Designing a nanobody against a plasmid stabilization system protein

Charged and greasy side chains make different demands on a binder: the first need polar partners when water is displaced, while the second favor a close nonpolar cover. This site mixes the two, with glutamates and arginines among phenylalanines and other hydrophobic residues, spread over helices, a strand and loops. It belongs to a plasmid stabilization system protein from Betaproteobacteria.

The target sequence, possibly one domain of the protein: MSQARFLEEAEAEFLKEVQYYAGVQASGAERFRTAIEEATARALVFPMAGLSYIARTRRVFVKGYPFFLVYRLETGGIVVFAVVHESRGPGYWLSRAR

The starting nanobody: QVQLQESGGGLVQAGGSLRLSCAASGSTGIIFLMGWYRQAPGKEREFVAAITSGGSTYYADSVKGRFTISRDNAKNTVYLQMNSLKPEDTAVYYCAVRESIFYSPAYWGQGTQVTVSS

Here is the predicted structure of the unmutated complex.
Amino acid sequence: MSQARFLEEAEAEFLKEVQYYAGVQASGAERFRTAIEEATARALVFPMAGLSYIARTRRVFVKGYPFFLVYRLETGGIVVFAVVHESRGPGYWLSRAR
Amino acid sequence: QVQLQESGGGLVQAGGSLRLSCAASGSTGIIFLMGWYRQAPGKEREFVAAITSGGSTYYADSVKGRFTISRDNAKNTVYLQMNSLKPEDTAVYYCAVRESIFYSPAYWGQGTQVTVSS
Repeated sequence: MSQARFLEEAEAEFLKEVQYYAGVQASGAERFRTAIEEATARALVFPMAGLSYIARTRRVFVKGYPFFLVYRLETGGIVVFAVVHESRGPGYWLSRAR
Repeated sequence: QVQLQESGGGLVQAGGSLRLSCAASGSTGIIFLMGWYRQAPGKEREFVAAITSGGSTYYADSVKGRFTISRDNAKNTVYLQMNSLKPEDTAVYYCAVRESIFYSPAYWGQGTQVTVSS
């Protein structure tokens, strides 16, 4: 079974947003976590289905949220570099994908 | 720590059906991803189907439309309904799970044989 390896920075971004959505509405944290899991599964099962993006990465959108995952194919699965809010530019995570 | 037990394999004529089951024990919550892989003699293990905790399903092209994956989250059990079976579906079928997207090993069952005769 393929593995999604989140970089520590990407995991931290996920946990920060889980905390944010926990404060917005009941079950908000769980719904956001599920949406991230669904996006991760799509990228894991069909790594080439993600949209081509910068720095030889791909992105997959998080359904129902203004986020996408930035990832690259690697032996045994994918590496996830960032959980990106659609309003942010790429500069802050680009060095992770070198 | 997670243990998997497959069942439901056997011998069936082409065009027939089988239903595989895989019960997961030892998990402390709802499992992120459950799936089926298969390995025919002399070939590499290949992806068959997967289902997320949220119920989204994924299929290899070779089985799409014939196989249906489902799960029972209360029982931590995944199923594979295999219809319109062909001799090329003959393989050992393995259940595999991943508990979470972070720091989670993949767990594998011991496999169950499916044989489809012409």

Numbering runs sequentially along each chain and follows no antibody scheme. All structures and binding effects here are model predictions, and experiments might disagree. Each mutant is built on and compared with the best design so far, called the template. Edited residues always belong to the nanobody.

Leu33 in CDR1 rests against the target's Met1. Is binding tighter or looser after L33P? Much looser, by prediction, and the model cannot place the nanobody reliably. Proline lacks a backbone NH and restricts the chain, so it may distort CDR1 as well as remove leucine's contact.

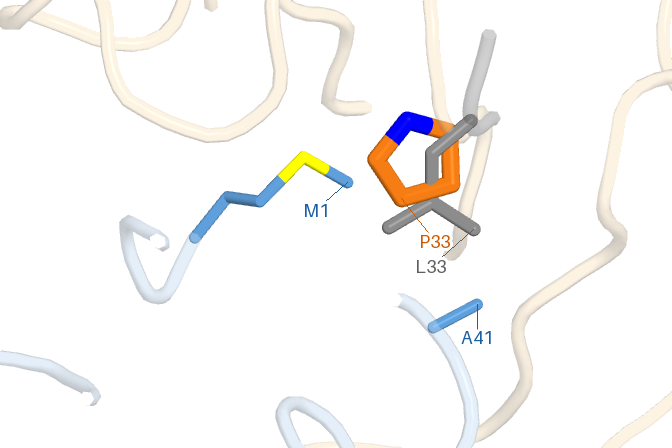
L33P laid onto the template's pose near target Met1 and Ala41, with the old side chain gray, the new one orange and target residues blue. These views use one predicted model apiece and draw its polar contacts as dashes; the text goes by what most predictions agree on, which may be fewer bonds.

Gly55 in CDR2 only grazes the target's Glu38. Does G55R affect binding? It doesn't appear to in the model. Arginine could pair with a glutamate, but this one remains at the fringe and forms no salt bridge.

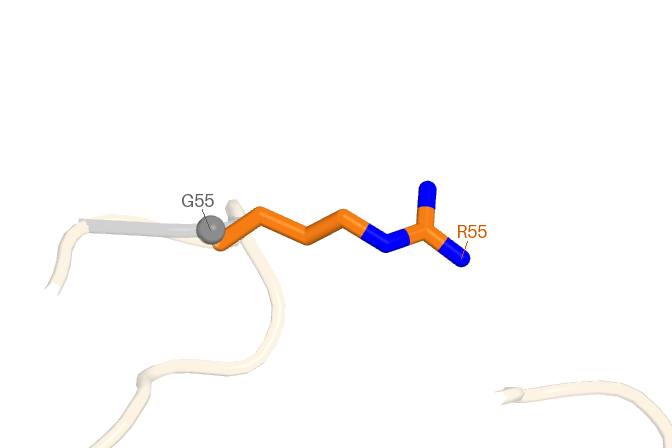
G55R, with no target residue close enough to draw.

Phe32 in CDR1 lies across the target's Glu37, Thr40 and Ala41, while Tyr59 in CDR2 brushes target Phe46. Is F32E/Y59F worse at binding than the template? Yes, it is predicted to be far worse, with no dependable binding orientation. Replacing a nonpolar ring with an acid beside Glu37 is the likelier cause, though the edits are not separated.

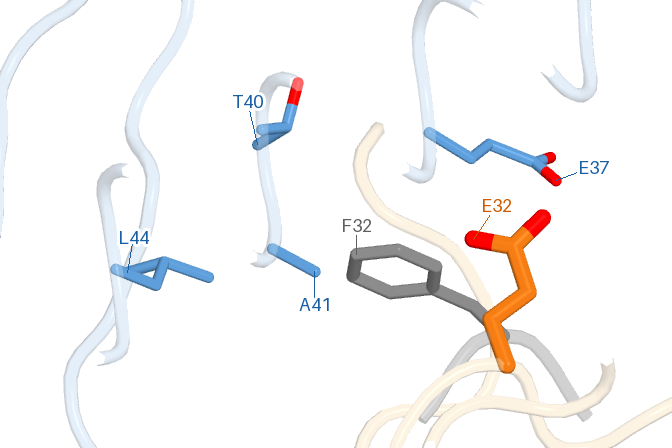
F32E with target Glu37, Thr40, Ala41 and Leu44.

Ser53 in CDR2 hydrogen-bonds to the target's Glu37. In CDR3, Arg98 bonds to the backbone of target Met1 and Ser2 and leans on Gln3, while Phe102 covers target Phe6, Glu11 and Phe14. Does S53R/R98P/F102G compromise binding? Yes, severely in the prediction, which leaves the complex uncertain. Proline could bend CDR3 and glycine removes a large hydrophobic surface, but no single edit can be blamed.

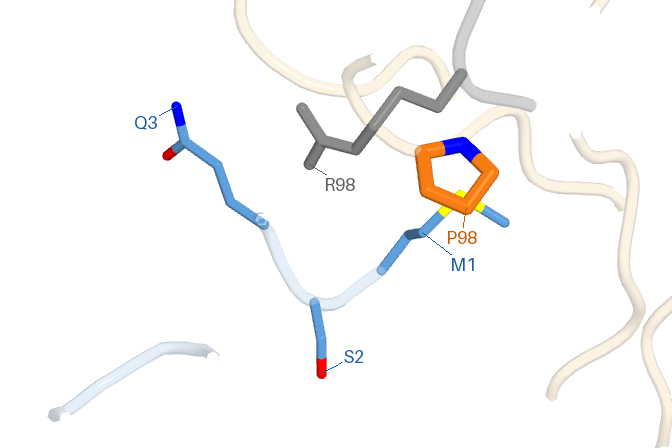
R98P laid onto the template's pose, with target Met1, Ser2 and Gln3.

Gly55 skims the target's Glu38, and Ile101 in CDR3 sits against target Phe6, Glu37 and Thr40. Does G55S/I101F increase binding, decrease it or leave it unchanged? Predicted binding is about unchanged. Ser55 finds no lasting partner, while Phe101 also reaches target Phe14, Arg33 and Ile36. The nanobody's Tyr58 and Phe102 gain hydrogen bonds as Ser53 and Arg98 lose theirs, so gains and losses may cancel.

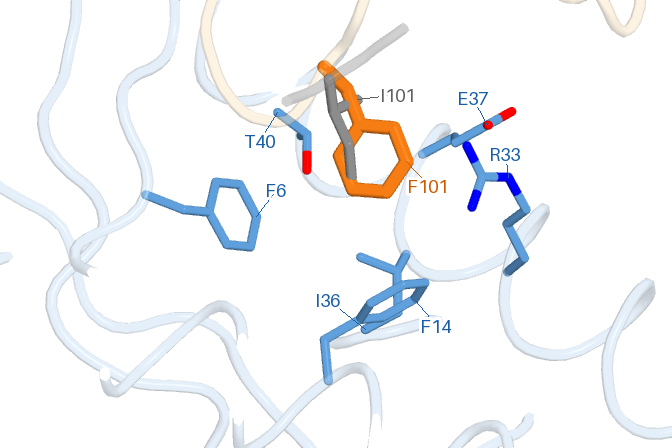
I101F among target Phe6, Phe14, Arg33, Ile36, Glu37 and Thr40.

Phe32 covers the target's Glu37, Thr40 and Ala41, and Arg98 holds its first three residues. How does F32Y/R98A look for binding? Poor: computed binding deteriorates, and no arrangement is convincing. The added hydroxyl may fit badly against the helix, or alanine may be too short to cover the target's N-terminus.

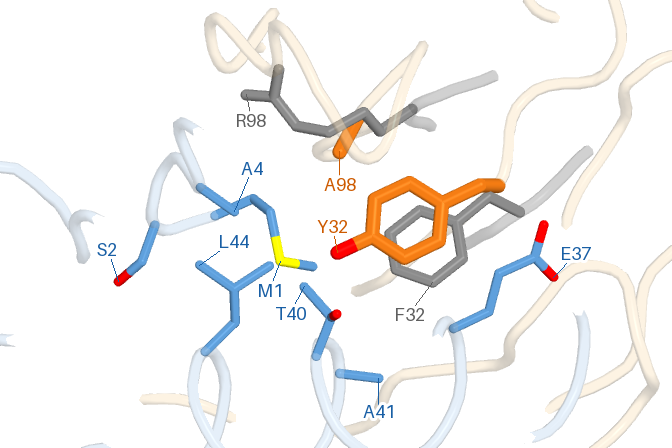
F32Y/R98A with target Met1, Ser2, Ala4, Glu37, Thr40, Ala41 and Leu44.

Gly35 in CDR1 is just within reach of the target's Met1, as Tyr59 is of target Phe46. Does G35Y/Y59P make binding tighter or looser? Looser, the model says. Tyr35 meets Met1, as do the nanobody's Arg98 and Ala106, but Leu33 loses it and Tyr58 leaves target Ala41. Pro59 stays peripheral. The new ring may displace its neighbors, or proline may strain the backbone beside Tyr58.

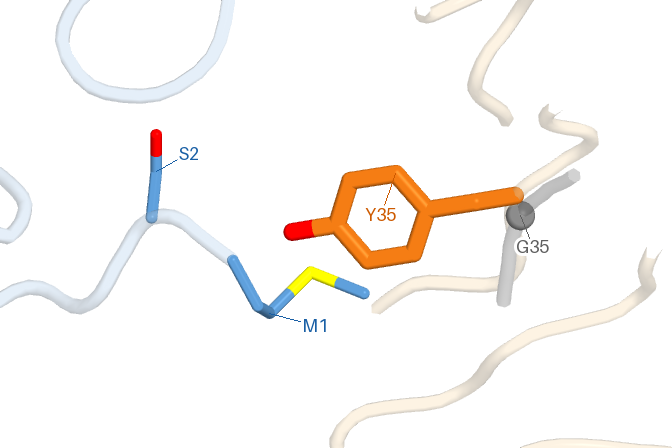
G35Y beside target Met1 and Ser2.

Tyr58 in CDR2 spans the target's Ala41, Arg42, Val45 and Phe46, while Ser53 bonds to target Glu37 and Arg98 to the N-terminal backbone. Does S53T/Y58W/R98K affect binding? It seems to: predicted binding weakens. Trp58 keeps the same partners, Thr53 lets go of Glu37, and Lys98 touches Met1 and bonds to Gln3 instead. The nanobody's Phe32 and Phe102 each lose a contact, suggesting a poorer overall fit.

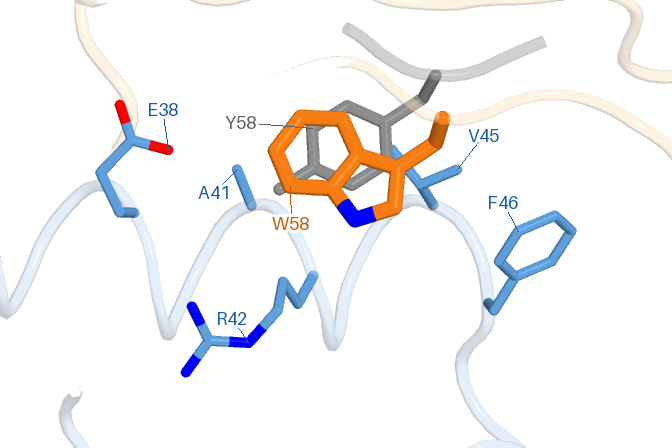
Y58W with target Glu38, Ala41, Arg42, Val45 and Phe46.

Ser100 in CDR3 has no regular partner, unlike Ser53 at the target's Glu37 and Arg98 at its N-terminus. Is S53R/R98P/S100F a worse binder than the template? Yes, far worse by prediction, with no trustworthy placement. Phe102 is intact this time, so suspicion falls on the recurring pair of edits, especially the backbone-restricting proline, although Phe100 could contribute.

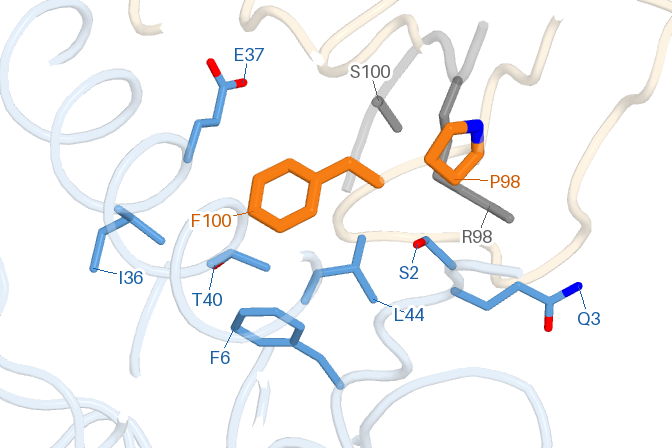
R98P/S100F with target Ser2, Gln3, Phe6, Ile36, Glu37, Thr40 and Leu44.

Thr52 in CDR2 nestles against the target's Glu38 and hydrogen-bonds to it. Does T52D compromise binding? Yes, the model expects it to. Asp52 loses the bond and only skirts Glu38 and Ala41. The likely reason is that a hydroxyl can donate a hydrogen bond to glutamate, whereas another carboxylate repels it.

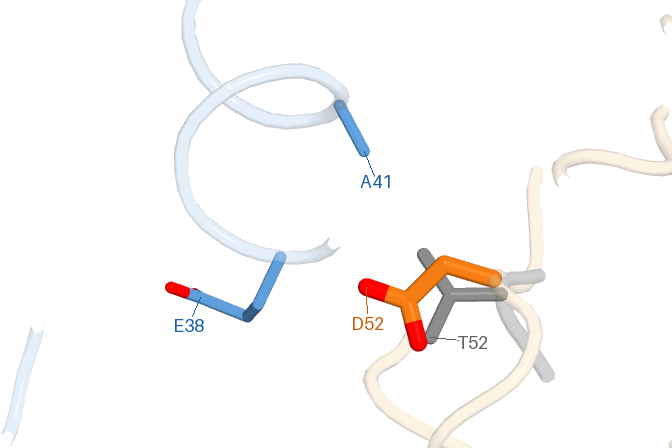
T52D near target Glu38 and Ala41.

Phe102 lies against the target's Phe6, Glu11 and Phe14. Does F102H raise binding, lower it or leave it alone? It lowers predicted binding sharply, and the model no longer settles on a complex. Histidine keeps a ring but is much more polar, which suggests that the two target phenylalanines need a hydrophobic partner.

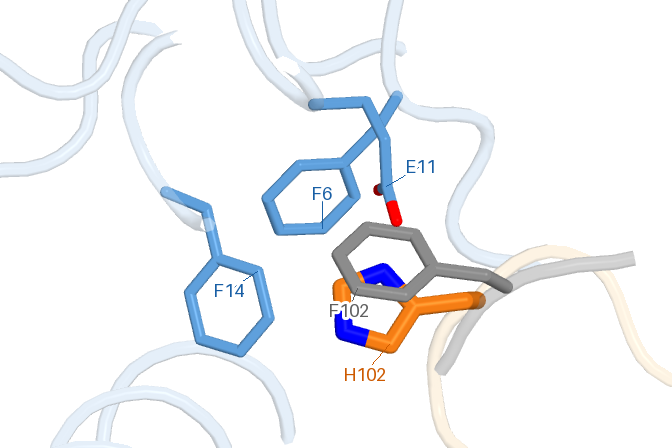
F102H with target Phe6, Glu11 and Phe14.

Phe32 and Ser53 both contact the target's Glu37, and Gly54 in CDR2 lightly touches target Glu38. How does F32Y/S53D/G54H look for binding? Very poor in the prediction, with the docking left unresolved. Asp53 would bring negative charge to an acidic surface, and either Tyr32 or His54 might crowd the helix. Their shares cannot be separated.

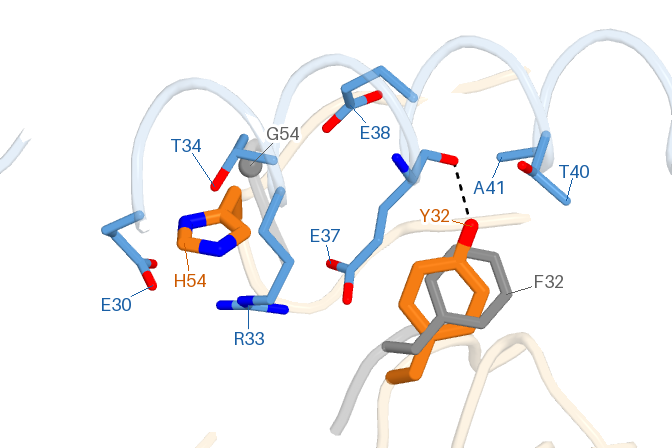
F32Y/G54H with target Glu30, Arg33, Thr34, Glu37, Glu38, Thr40 and Ala41.

Ser53 bonds to the target's Glu37, while Tyr103 in CDR3 brushes target Glu11. Is binding tighter or looser with S53T/Y103D? Neither, really, as modelled. Thr53 keeps only a faint contact, and Asp103 sits near the like-charged Glu11. Apparently the serine's bond is dispensable, and position 103 may be exposed enough for water to screen the repulsion.

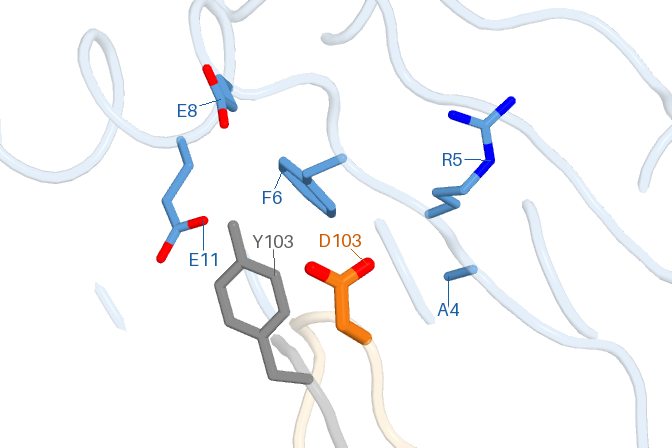
Y103D with target Ala4, Arg5, Phe6, Glu8 and Glu11.

Phe32 and Tyr58 lie along the target helix around Ala41, and Leu33 meets target Met1. Does F32K/L33W/Y58W affect binding? It seems to: computed binding weakens greatly, and no orientation is credible. A charge replaces a nonpolar ring while two other contact residues grow, and any of these changes could spoil the fit.

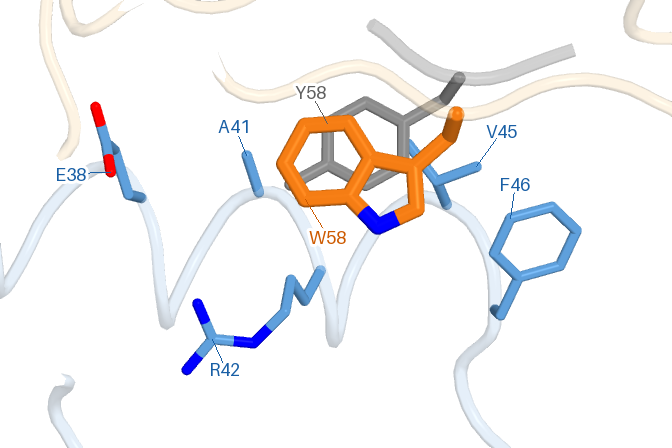
Y58W against target Glu38, Ala41, Arg42, Val45 and Phe46.

Ser53 offers the target's Glu37 a hydroxyl, and Tyr103 sits at the edge of target Glu11. Is S53R/Y103N worse at binding than the template? No, it is predicted to be better, and it becomes the new template. Arg53 lies along Glu37 and forms a salt bridge, while Asn103 just grazes target Gln3. The charge pair is a plausible explanation, though not isolated. Arg53 is evidently acceptable, which points to its companion edits in the earlier losses.

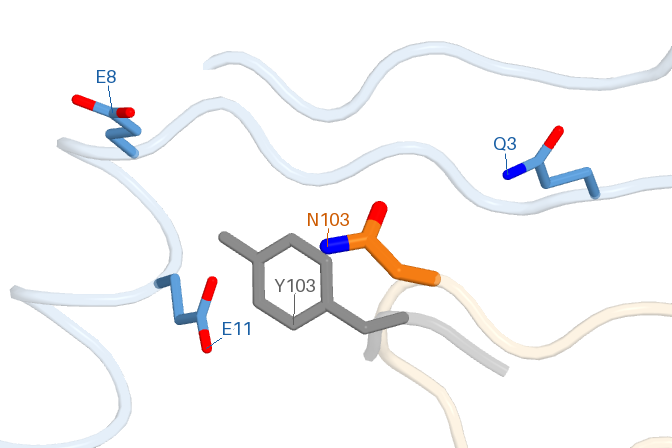
Y103N near target Gln3, Glu8 and Glu11.

In this template, Arg98 bonds to the backbone of the target's Met1 and Ser2 and rests against Met1 and Gln3. Does R98N compromise binding? No, it is a computed improvement and is carried forward. Asn98 keeps the Met1 contact and the Ser2 bond. Elsewhere, the nanobody's Tyr37 bonds to the Met1 backbone, Tyr58 bonds to target Glu38, and Leu33 reaches target Ala41. A neutral, medium-sized residue may seat better against the N-terminus.

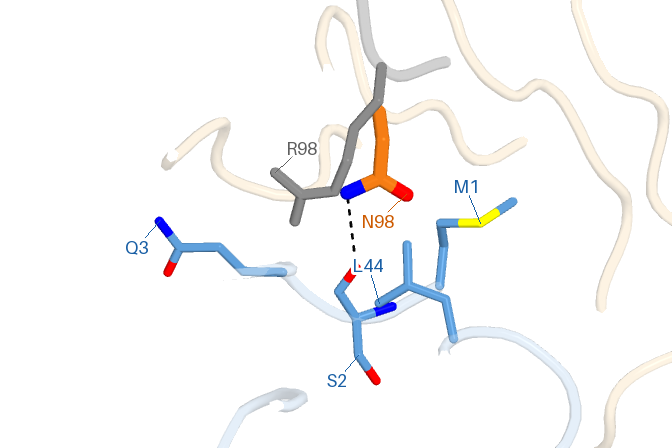
R98N with target Met1, Ser2, Gln3 and Leu44.

Gly54 skims the target's Glu38, Ala96 and Asn98 in CDR3 touch target Met1, and Asn98 also bonds to Ser2. Does G54S/A96S/N98L increase binding, decrease it or leave it unchanged? Predicted binding increases, and all three edits join the template. Ser54 bonds to Glu38, Ser96 bonds to the Met1 backbone as the nanobody's Tyr37 lets go of it, and Leu98 lies against Met1 and Gln3. The credit cannot be divided, but position 98 apparently needs no hydrogen bond of its own.

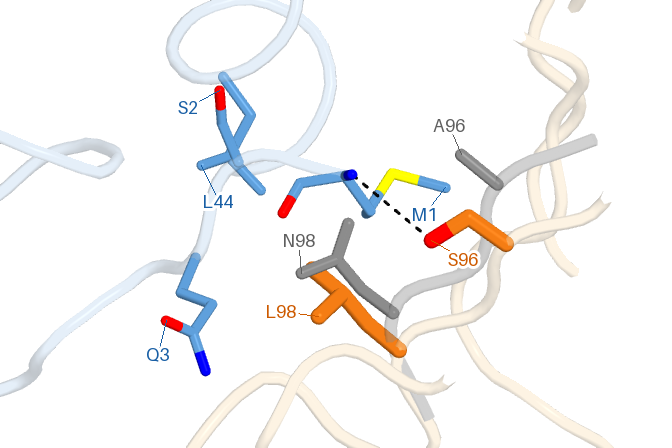
N98L/A96S with target Met1, Ser2, Gln3 and Leu44.

Ile101 contacts the target's Phe6, Glu37 and Thr40, and Ala106 in CDR3 touches target Met1 and Gln3. How does I101L/A106V look for binding? Unremarkable, with predicted binding about unchanged, so the template stays. Leu101 adds target Phe14 and Val106 adds Ser2, but Ser96 loses its bond and Leu98 leaves Gln3. The edits seem mostly to redistribute contacts.

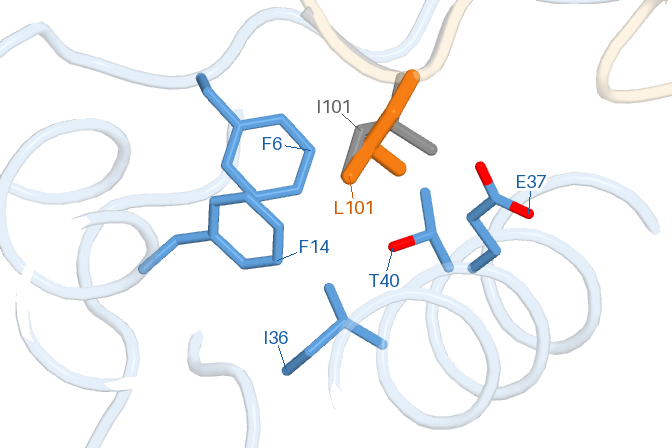
I101L among target Phe6, Phe14, Ile36, Glu37 and Thr40.

Ser56 in CDR2 bonds to the target's Glu38, while Ile101 and Phe102 cover the patch around target Phe6. Is binding tighter or looser after S56T/I101L/F102I? Neither, in the model, and the edits are not kept. Thr56 preserves the bond, Leu101 extends to target Phe14 and Ile36, and Ile102 keeps all of phenylalanine's partners. Set beside the histidine result, this suggests that hydrophobicity matters more than aromaticity at 102.

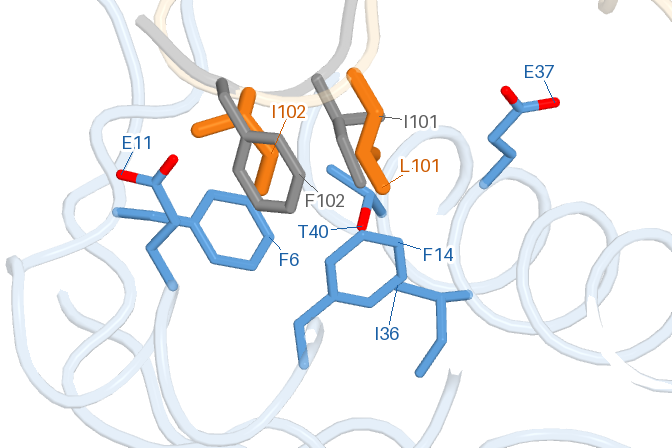
I101L/F102I with target Phe6, Glu11, Phe14, Ile36, Glu37 and Thr40.

The best design carries S53R/G54S/A96S/R98L/Y103N. It is predicted to bind far better than the starting nanobody, with a confidently modelled interface.

Its sequence: QVQLQESGGGLVQAGGSLRLSCAASGSTGIIFLMGWYRQAPGKEREFVAAITRSGSTYYADSVKGRFTISRDNAKNTVYLQMNSLKPEDTAVYYCSVLESIFNSPAYWGQGTQVTVSS

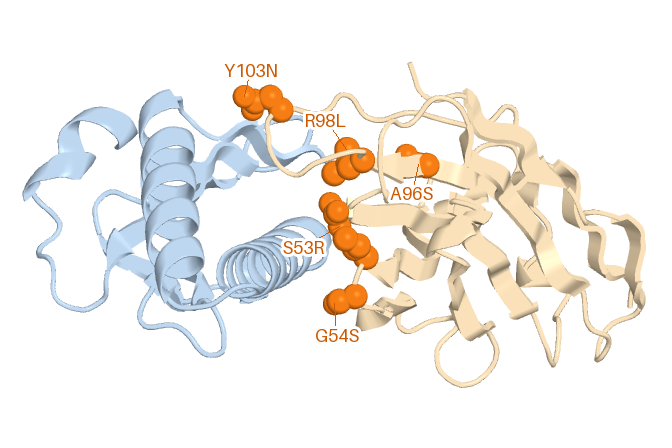
The final complex, with the target pale blue, the nanobody pale orange and side chains that differ from the start as orange spheres.

Along the target's acidic helix face, the predictions favor hydrogen-bond donors and a positive charge: hydroxyls at nanobody positions 52, 54 and 56 for Glu38, and arginine at 53 for Glu37, despite target Arg33 nearby. They also favor keeping Phe32 and Tyr58 against that helix, although both were only changed alongside other edits. Around target Phe6 and Phe14, they favor sizable hydrophobic residues at 101 and 102, either branched or aromatic.

The target's Met1 is best served in these models by a surround of Leu33, Ser96, Ala106 and the framework's Tyr37 and Trp108, with a neutral, medium-sized residue at 98. Positions 55 and 103 appear tolerant. The predictions disfavor an acid at 52, a polar replacement at 102 and proline at 33, and, less certainly, proline at 98 or a charge at 32.